The target was a coil containing protein from an unclassified Caudoviricetes virus, possibly a single domain of it: MARTTVNTTDTYQEIAAGRCVITVIRSGRYYFNDVNLDANASLSYYKAGEQVVQTEAKPTFARGAGGTVIVDQEG

The starting binder was an antibody Fv with a heavy and a light chain: VH: QVQLVESGGGVVQPGRSLRLSCASSGFTVSSYFMHWVRQPPGKGLEWVAFIGIILDPEYYSDSVKGRFTISRDNSKNTVYLQMNSLRAEDTALYYCARLAKGGDLSGTFDYWGQGTLVTVSS VL: EIVLTQSPSSLSASVQDRVTITCRASQVIDDELAWFQQKPGKAPKLLIYAASSLQSGVPSRFRGSGSGTDFTLTISSLQPEDFATYYCQQYYDIPFTFGGGTKVDIK

Backbone model:
């Protein structure tokens, strides 16, 4: 498994190429999407210590100004 | 009934290693983020590290990063803290704590052990 | 990391007094603040979460308030079992951090 720490911004960035687990380090508003990179898509609130599981073998993009997450992906 | 019991503390010289254990019962340790929090004698509380649920993500305070390793043995329902290159400032009572999940309580420490004392002195 | 400043660091009070303890965060943490009680030789015990929500089994004389950066713990009528040290803790950002503590002594 490959593990990275990602600082998120208000623009989308690819954080994983396939299946992954995201662990939220800083509480905040994030959007995680595998397609449709709408800059105006609504953000959801996540608390520090929450995890998001992406089970499909598709890229994951993240947006969230001032955020920090750990990403685990198969690798 | 949820219970956390720390062990493995003791008196050691600087530069040595110790491994702390947090034996857990009344819940499945792999279903919760588990944390270590320490308290130097007569002082306040300092967060040390966590191990998460899915894929065991680990995170460390800057004061221990690179020297301490948190781990979990699910078959023994136990969390460990391997402490290498110990320093005098690591002297503290070490607690393990469970991170609550679900609803508004999510993200707080709902259960703590009684702690195990680590004294690092030359 | 987020610094929590508690005040006062200690106070003396009598049974049935109203006690107020403050906690100020170095940045906005919304309502992600908890209050813990710790008696000598014991682990911390959760009293308040989400700034103002009372943990199950905690007496209603404990009340939390505030949001953003300024938070308060109030004990409306101090009881003998309430003499302890109180800590605020933020869980907005990892590393989680604690205030320096407030020791409440019997007068």
């Amino acid at each position: 498994m490959a593990r990275t720490t990602v600082n998120t911004t208000d623009t989308y960035q690819e954080i994983a190429a396939g299946r992954c687990v995201i662990t939220v380090i800083r509480s905040g508003r994030y959007y995680f999407n595998d397609v449709n990179l709408d800059a105006n898509a609504s953000l959801s609130y996540y608390k520090a210590g929450e995890q998001v599981v992406q089970t499909e073998a598709k890229p994951t993009f993240a947006r969230g100004a001032g955020g920090t997450v750990i990403v685990d992906q198969e690798g | 009934q949820v219970q956390l019991v720390e062990s493995g503390g003791g008196v050691v010289q600087p530069g040595r290693s110790l491994r702390l254990s947090c034996a857990s019962s009344g819940f499945t340790v792999s279903s919760y983020f588990m944390h270590w929090v320490r308290q130097p004698p007569g002082k306040g509380l300092e967060w040390v590290a966590f191990i998460g649920i899915i894929l065991d993500p680990e995170y460390y305070s800057d004061s221990v990063k690179g020297r301490f390793t948190i781990s979990r043995d699910n078959s023994k329902n136990t969390v460990y803290l391997q402490m290498n290159s110990l320093r005098a400032e690591d002297t503290a009572l070490y607690y393990c704590a469970r991170l609550a999940k679900g609803g508004d309580l999510s993200g707080t420490f709902d259960y703590w052990g009684q702690g195990t004392l680590v004294t690092v002195s030359s | 990391e987020i610094v929590l400043t508690q005040s006062p660091s200690s106070l003396s009070a009598s049974v049935q007094d109203r006690v107020t303890i403050t906690c100020r965060a170095s940045q906005v943490i919304d309502d992600e603040l908890a209050w813990f009680q710790q008696k000598p030789g014991k682990a911390p015990k959760l009293l308040i979460y989400a700034a103002s929500s009372l943990q199950s089994g905690v007496p209603s004389r404990f009340r939390g308030s505030g949001s953003g950066t300024d938070f308060t713990l109030t004990i409306s009528s101090l009881q003998p079992e309430d003499f302890a040290t109180y800590y605020c803790q933020q869980y907005y950002d990892i590393p989680f951090t604690f205030g320096g503590g407030t020791k409440v002594d019997i007068k």

Residues are numbered sequentially along each chain, without an antibody numbering scheme. All structures and outcomes here were computed, and none was measured.

The heavy chain, chiefly through CDR-H2, lay against target strands bearing Arg3, Val21, Thr23 and Gln51. The light chain met the target's Ile25–Ser27 loop, Tyr45 and Ala48. Each trial made one mutation in the parent sequence, the best design up to that point.

The first trial was heavy I54R, in CDR-H2, where the isoleucine packed against target Val21 and Gln51. The variant's estimated affinity was lower than the parent's, and it was discarded. Arginine reached Val21 and Val53 and kept the backbone hydrogen bond to Gln51, but neighboring residues lost contacts. A charged side chain probably suited these valines poorly.

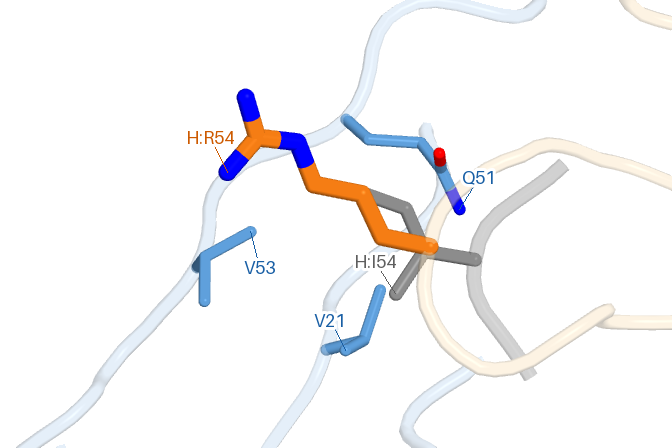
Heavy I54R beside target Val21, Gln51 and Val53, with the old side chain gray, the new one orange and target residues blue. Here and below, any dashes link polar atoms that lie close in one sampled model; the description keeps to bonds found in a majority of the models.

Heavy L55I altered the next residue, a leucine resting on target Met1, Val21 and Asp72. The mutation did not appreciably alter predicted binding, so leucine stayed. Isoleucine covered the same residues, although the backbone hydrogen bond to target Arg3 was lost. Either branching pattern apparently served.

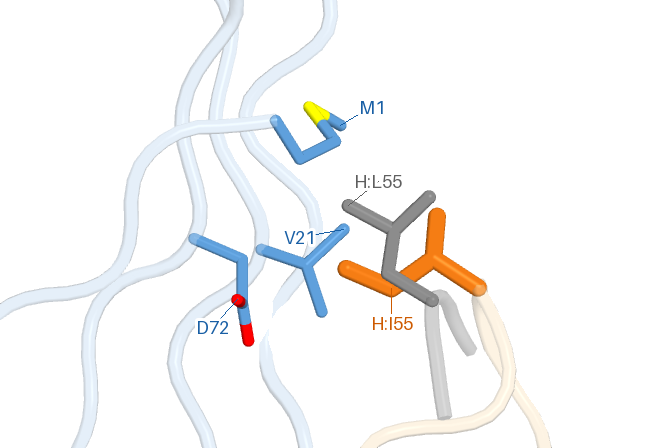
Heavy L55I with target Met1, Val21 and Asp72.

Light Y92H replaced a CDR-L3 tyrosine that packed on target Ser27 and hydrogen-bonded to it through both backbone and side chain. Modelled binding improved, and the variant became the parent sequence. Histidine retained the packing and the bonds from its own backbone but lacked the side-chain bond. The smaller ring may have fitted the loop more comfortably, though the contacts did not explain the gain.

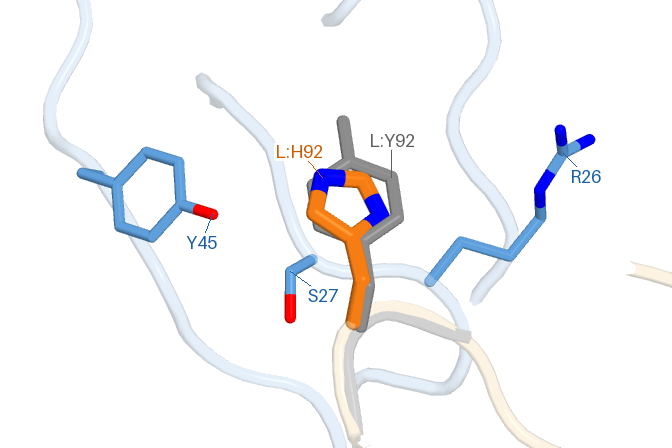
Light Y92H with target Arg26, Ser27 and Tyr45.

Heavy P57F exchanged a CDR-H2 proline that lay against target Thr23. Predicted binding stayed put, and proline was kept. Phenylalanine extended to Arg3, Ile70 and Asp72 as well, while heavy Phe33 and Phe50 lost packing on the target. The gains and losses may have cancelled.

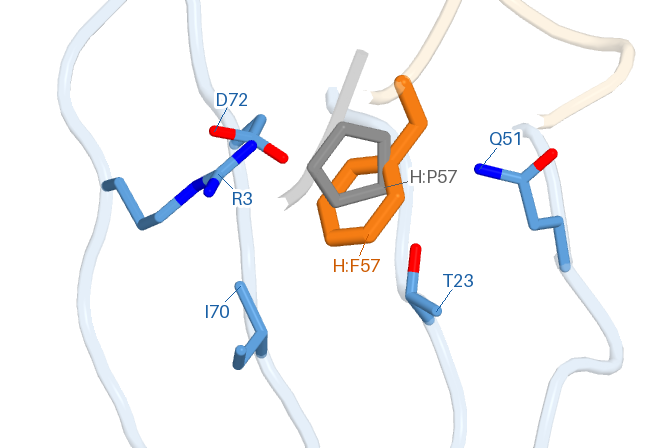
Heavy P57F with target Arg3, Thr23, Ile70 and Asp72.

The next trial was light D93Y, at a CDR-L3 aspartate lying against target Arg26. It hurt computed binding and was dropped. Tyrosine packed on both Ile25 and Arg26, but light Asp30 lost its hydrogen bond to target Tyr45. The added surface probably did not repay the loss of a small polar partner for the arginine.

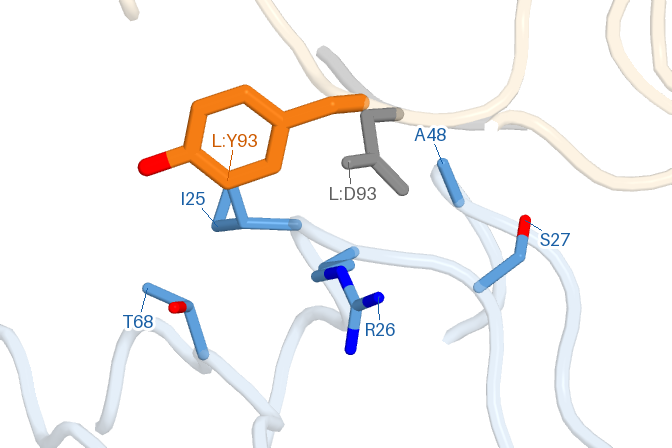
Light D93Y with target Ile25, Arg26 and Ser27.

Light D93N changed the same aspartate beside Arg26 to its amide. Predicted affinity remained near that of the parent, which was retained. Asparagine still packed on the arginine, and light Gln27 gained a hydrogen bond to it. Size and polarity seemed to matter more here than the charge itself.

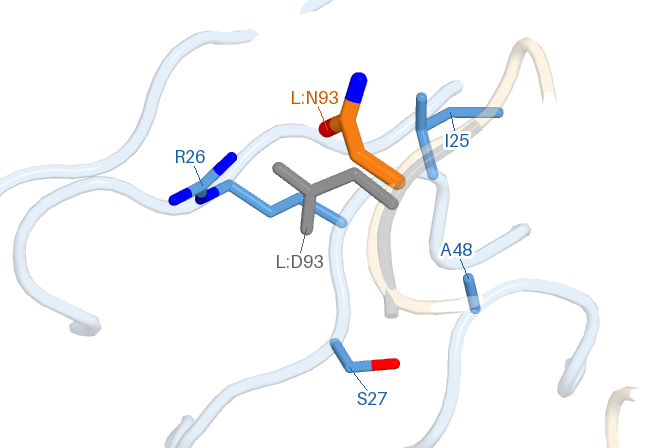
Light D93N with target Ile25, Arg26 and Ser27.

Light H92N removed the histidine ring that rested on target Ser27. The estimated affinity fell below the parent's, so histidine remained. Asparagine preserved the backbone hydrogen bonds but no longer packed on Ser27, and the bond from light Asp30 to target Tyr45 disappeared. The ring evidently supplied something that the backbone could not.

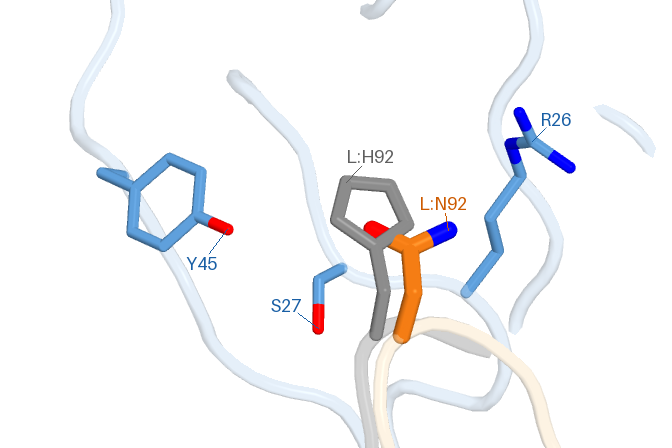
Light H92N with target Arg26, Ser27 and Tyr45.

Light E32V, in CDR-L1, replaced a glutamate that hydrogen-bonded to target Ser27 and Tyr45 and packed on the tyrosine. This mutation boosted predicted binding and was carried forward. Valine made neither bond and only grazed Tyr45, so the contacts offered no direct explanation. Burying a carboxylate means stripping away its water, and the glutamate's bonds may not have covered that cost.

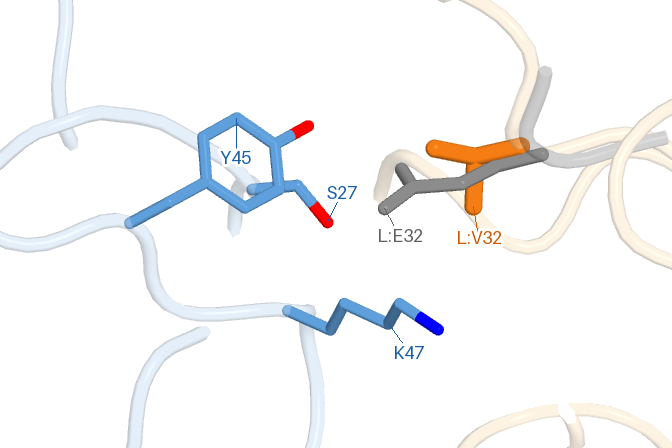
Light E32V with target Ser27, Tyr45 and Lys47.

Heavy D56E lengthened a CDR-H2 aspartate that had only marginal contact with target Arg3. Modelled binding held steady, and the parent was unchanged. Glutamate was scarcely more engaged, suggesting that neither side chain contributed much.

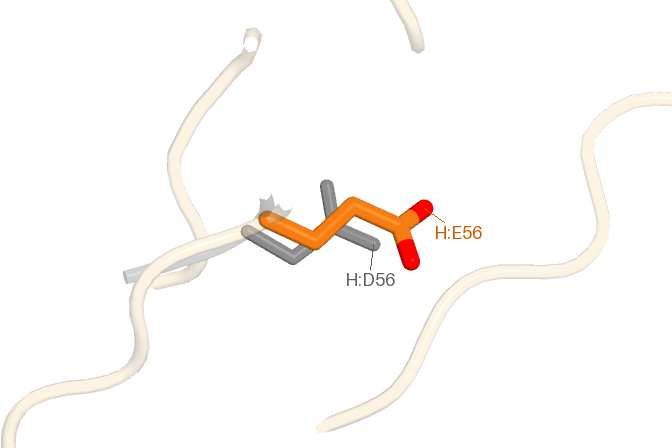
Heavy D56E, with no target residue near enough to be drawn.

Light H92Y restored the original tyrosine in place of the histidine on target Ser27, now with light Val32 present. Predicted binding went down, and histidine was kept. Tyrosine regained its hydrogen bond to the Ser27 backbone. The preference for histidine thus held in both backgrounds, for reasons the contacts again left unclear.

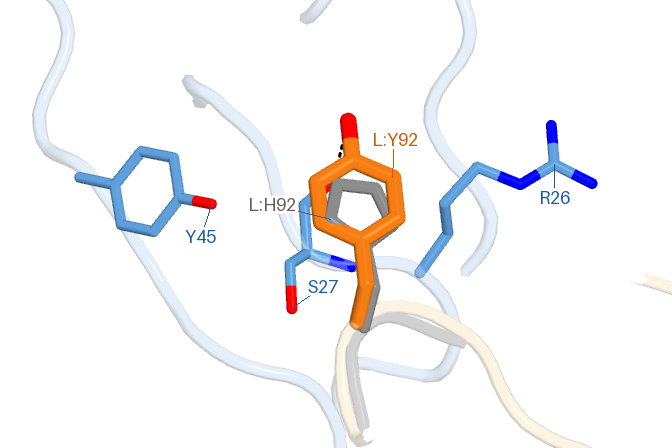
Light H92Y with target Arg26, Ser27 and Tyr45.

Light D93V was tried next, at an aspartate that in this parent both packed on target Arg26 and formed a salt bridge with it. It weakened computed binding and was set aside. Valine maintained the packing but could not pair with the charge. Together with the tyrosine and asparagine variants, this pointed to a preference for a small polar side chain.

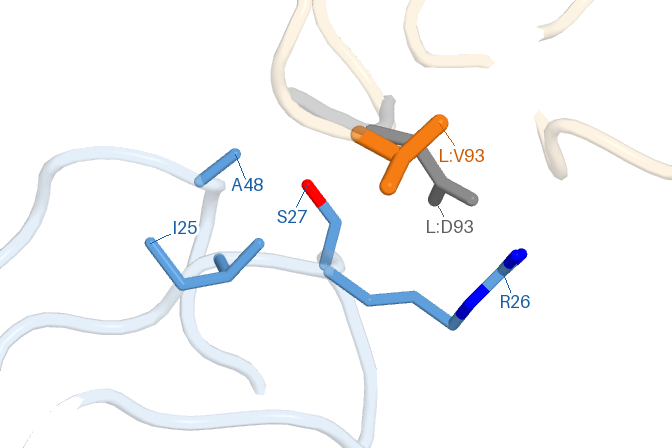
Light D93V with target Ile25, Arg26 and Ser27.

Heavy F33N replaced a CDR-H1 phenylalanine that packed against target Thr23, Gly49 and Gln51. Relative to the parent, it raised predicted affinity, and it was adopted. Asparagine hydrogen-bonded to the Gly49 backbone, while heavy Ile53 and Tyr59 gained bonds to target Gln51 and Thr23, respectively. Glycine leaves its backbone accessible, and a small amide probably suited this polar patch better than a bulky ring.

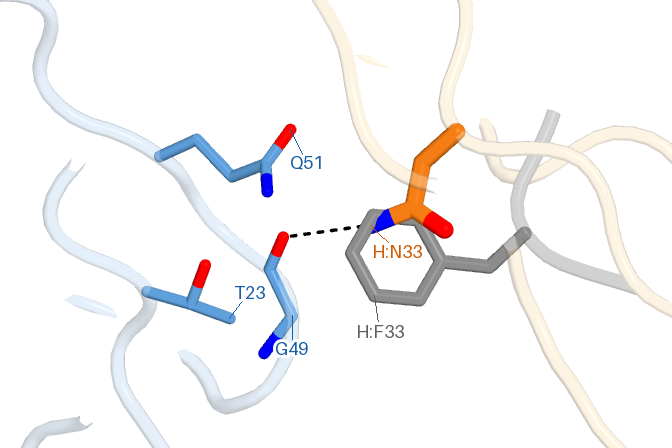
Heavy F33N with target Thr23, Gly49 and Gln51.

Light H92D put an acid in place of the histidine, which now packed on target Arg26 as well as Ser27. The estimated affinity was far lower than the parent's, and the mutation was rejected. The backbone bonds survived, but the packing vanished, and light Asp30 and Val32 lost contact with target Tyr45. No salt bridge to Arg26 formed. Aspartate may have compounded the loss of the ring by crowding negative charge near light Asp30 and Asp93.

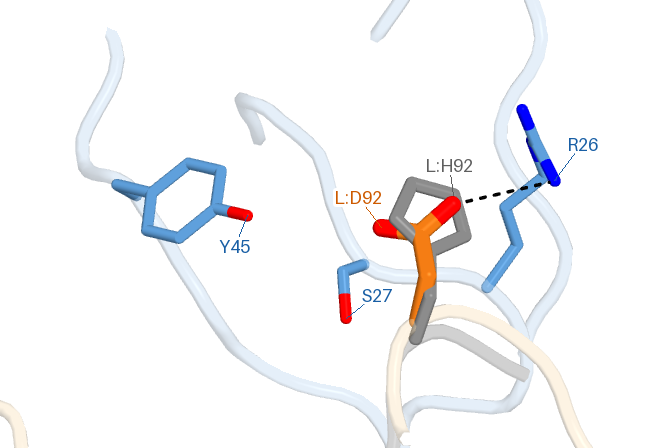
Light H92D with target Arg26, Ser27 and Tyr45.

Heavy I53T changed a CDR-H2 isoleucine whose backbone hydrogen-bonded to target Gln51. It left predicted binding essentially unaltered, so isoleucine stayed. Threonine kept that bond and added another through its side chain. The new bond may merely have replaced one to water.

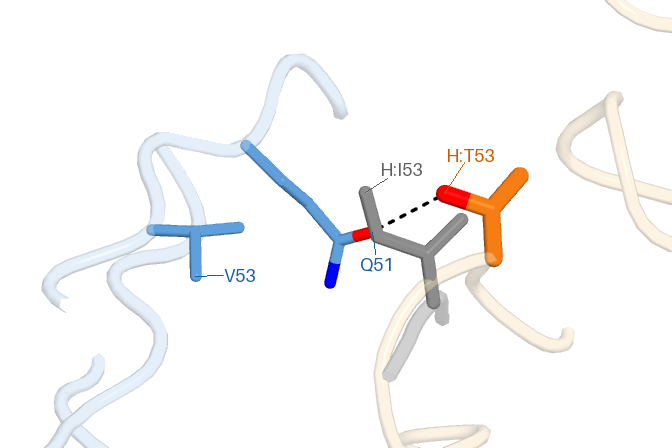
Heavy I53T with target Gln51 and Val53.

Heavy I54F enlarged the isoleucine that by now rested on target Val21 and Val53. Modelled binding improved, and this variant became the parent sequence. Phenylalanine spanned Arg19, Cys20, Val53 and Thr55, while heavy Pro57 picked up packing on Val21. A broad, uncharged ring probably covered this surface more fully than isoleucine could.

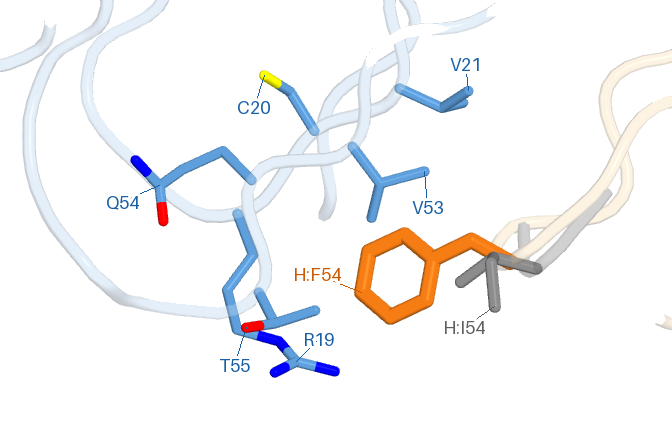
Heavy I54F with target Arg19, Cys20, Val21, Val53 and Thr55.

Heavy L55D introduced a charge where leucine now packed on target Met1, Cys20, Val21, Gln73 and Glu74. Predicted binding declined, and leucine was retained. Aspartate touched only Met1, and heavy Phe54 and Pro57 also lost packing. It likely offered too little nonpolar surface and may have been repelled by target Asp72 and Glu74.

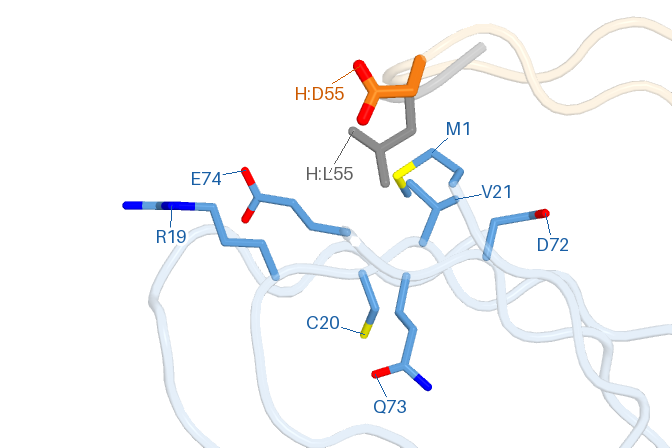
Heavy L55D with target Met1, Cys20, Val21, Asp72, Gln73 and Glu74.

Heavy F54L replaced the ring lying across target Arg19, Cys20, Val53 and Thr55. It hurt computed binding and was not kept. Leucine reached only Val21 and Val53, much as isoleucine had. Hydrophobicity alone therefore seemed insufficient, and the breadth of the ring probably mattered.

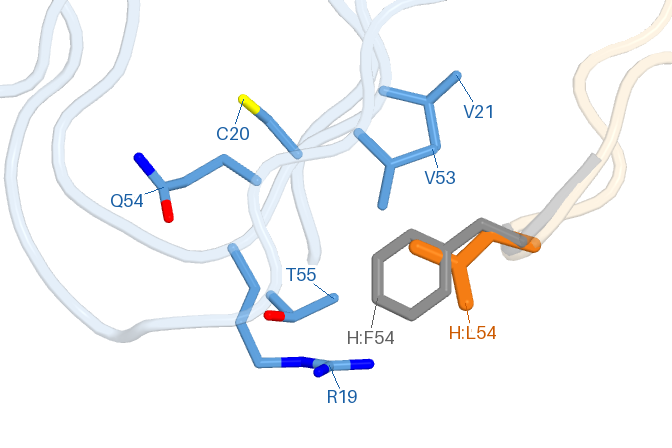
Heavy F54L with target Arg19, Cys20, Val21, Val53 and Thr55.

The best design carried heavy F33N and I54F together with light E32V and Y92H. It was predicted to bind far better than the starting antibody, with a confidently modelled interface.

Its sequence was: VH: QVQLVESGGGVVQPGRSLRLSCASSGFTVSSYNMHWVRQPPGKGLEWVAFIGIFLDPEYYSDSVKGRFTISRDNSKNTVYLQMNSLRAEDTALYYCARLAKGGDLSGTFDYWGQGTLVTVSS VL: EIVLTQSPSSLSASVQDRVTITCRASQVIDDVLAWFQQKPGKAPKLLIYAASSLQSGVPSRFRGSGSGTDFTLTISSLQPEDFATYYCQQYHDIPFTFGGGTKVDIK

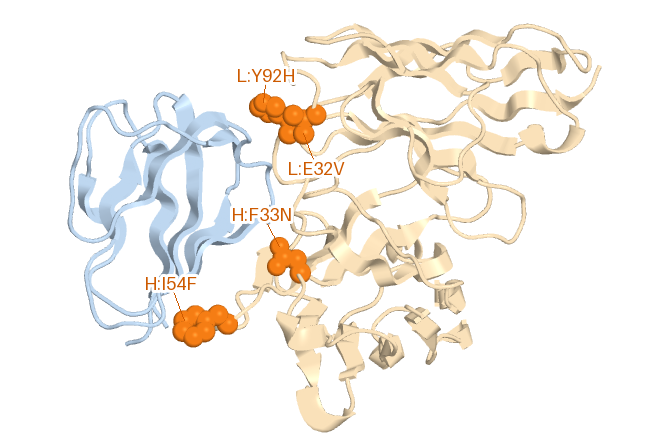
The final complex, with the target pale blue, the binder pale orange and side chains that differ from the start as orange spheres.

On the heavy chain, the predictions favored nonpolar cover for the target strands around Cys20, Val21 and Val53. Phenylalanine did best at heavy 54, ahead of isoleucine, leucine and arginine, while heavy 55 accepted leucine or isoleucine but not aspartate. At heavy 33, asparagine bonded to the target's Gly49 backbone was preferred to phenylalanine. Heavy 53, 56 and 57 each tolerated the substitution tried.

On the light chain, the backbones of residues 92 and 94 hydrogen-bonded to target Ser27 and Ile25. The predictions favored histidine at light 92, aspartate or asparagine at light 93 facing target Arg26, and valine over glutamate at light 32 beside target Tyr45. They argued against tyrosine or valine at light 93, and against tyrosine, asparagine and especially aspartate at light 92. Across the site, they favored side chains matched to the local shape and polarity, and an extra contact or hydrogen bond did not by itself make a better design.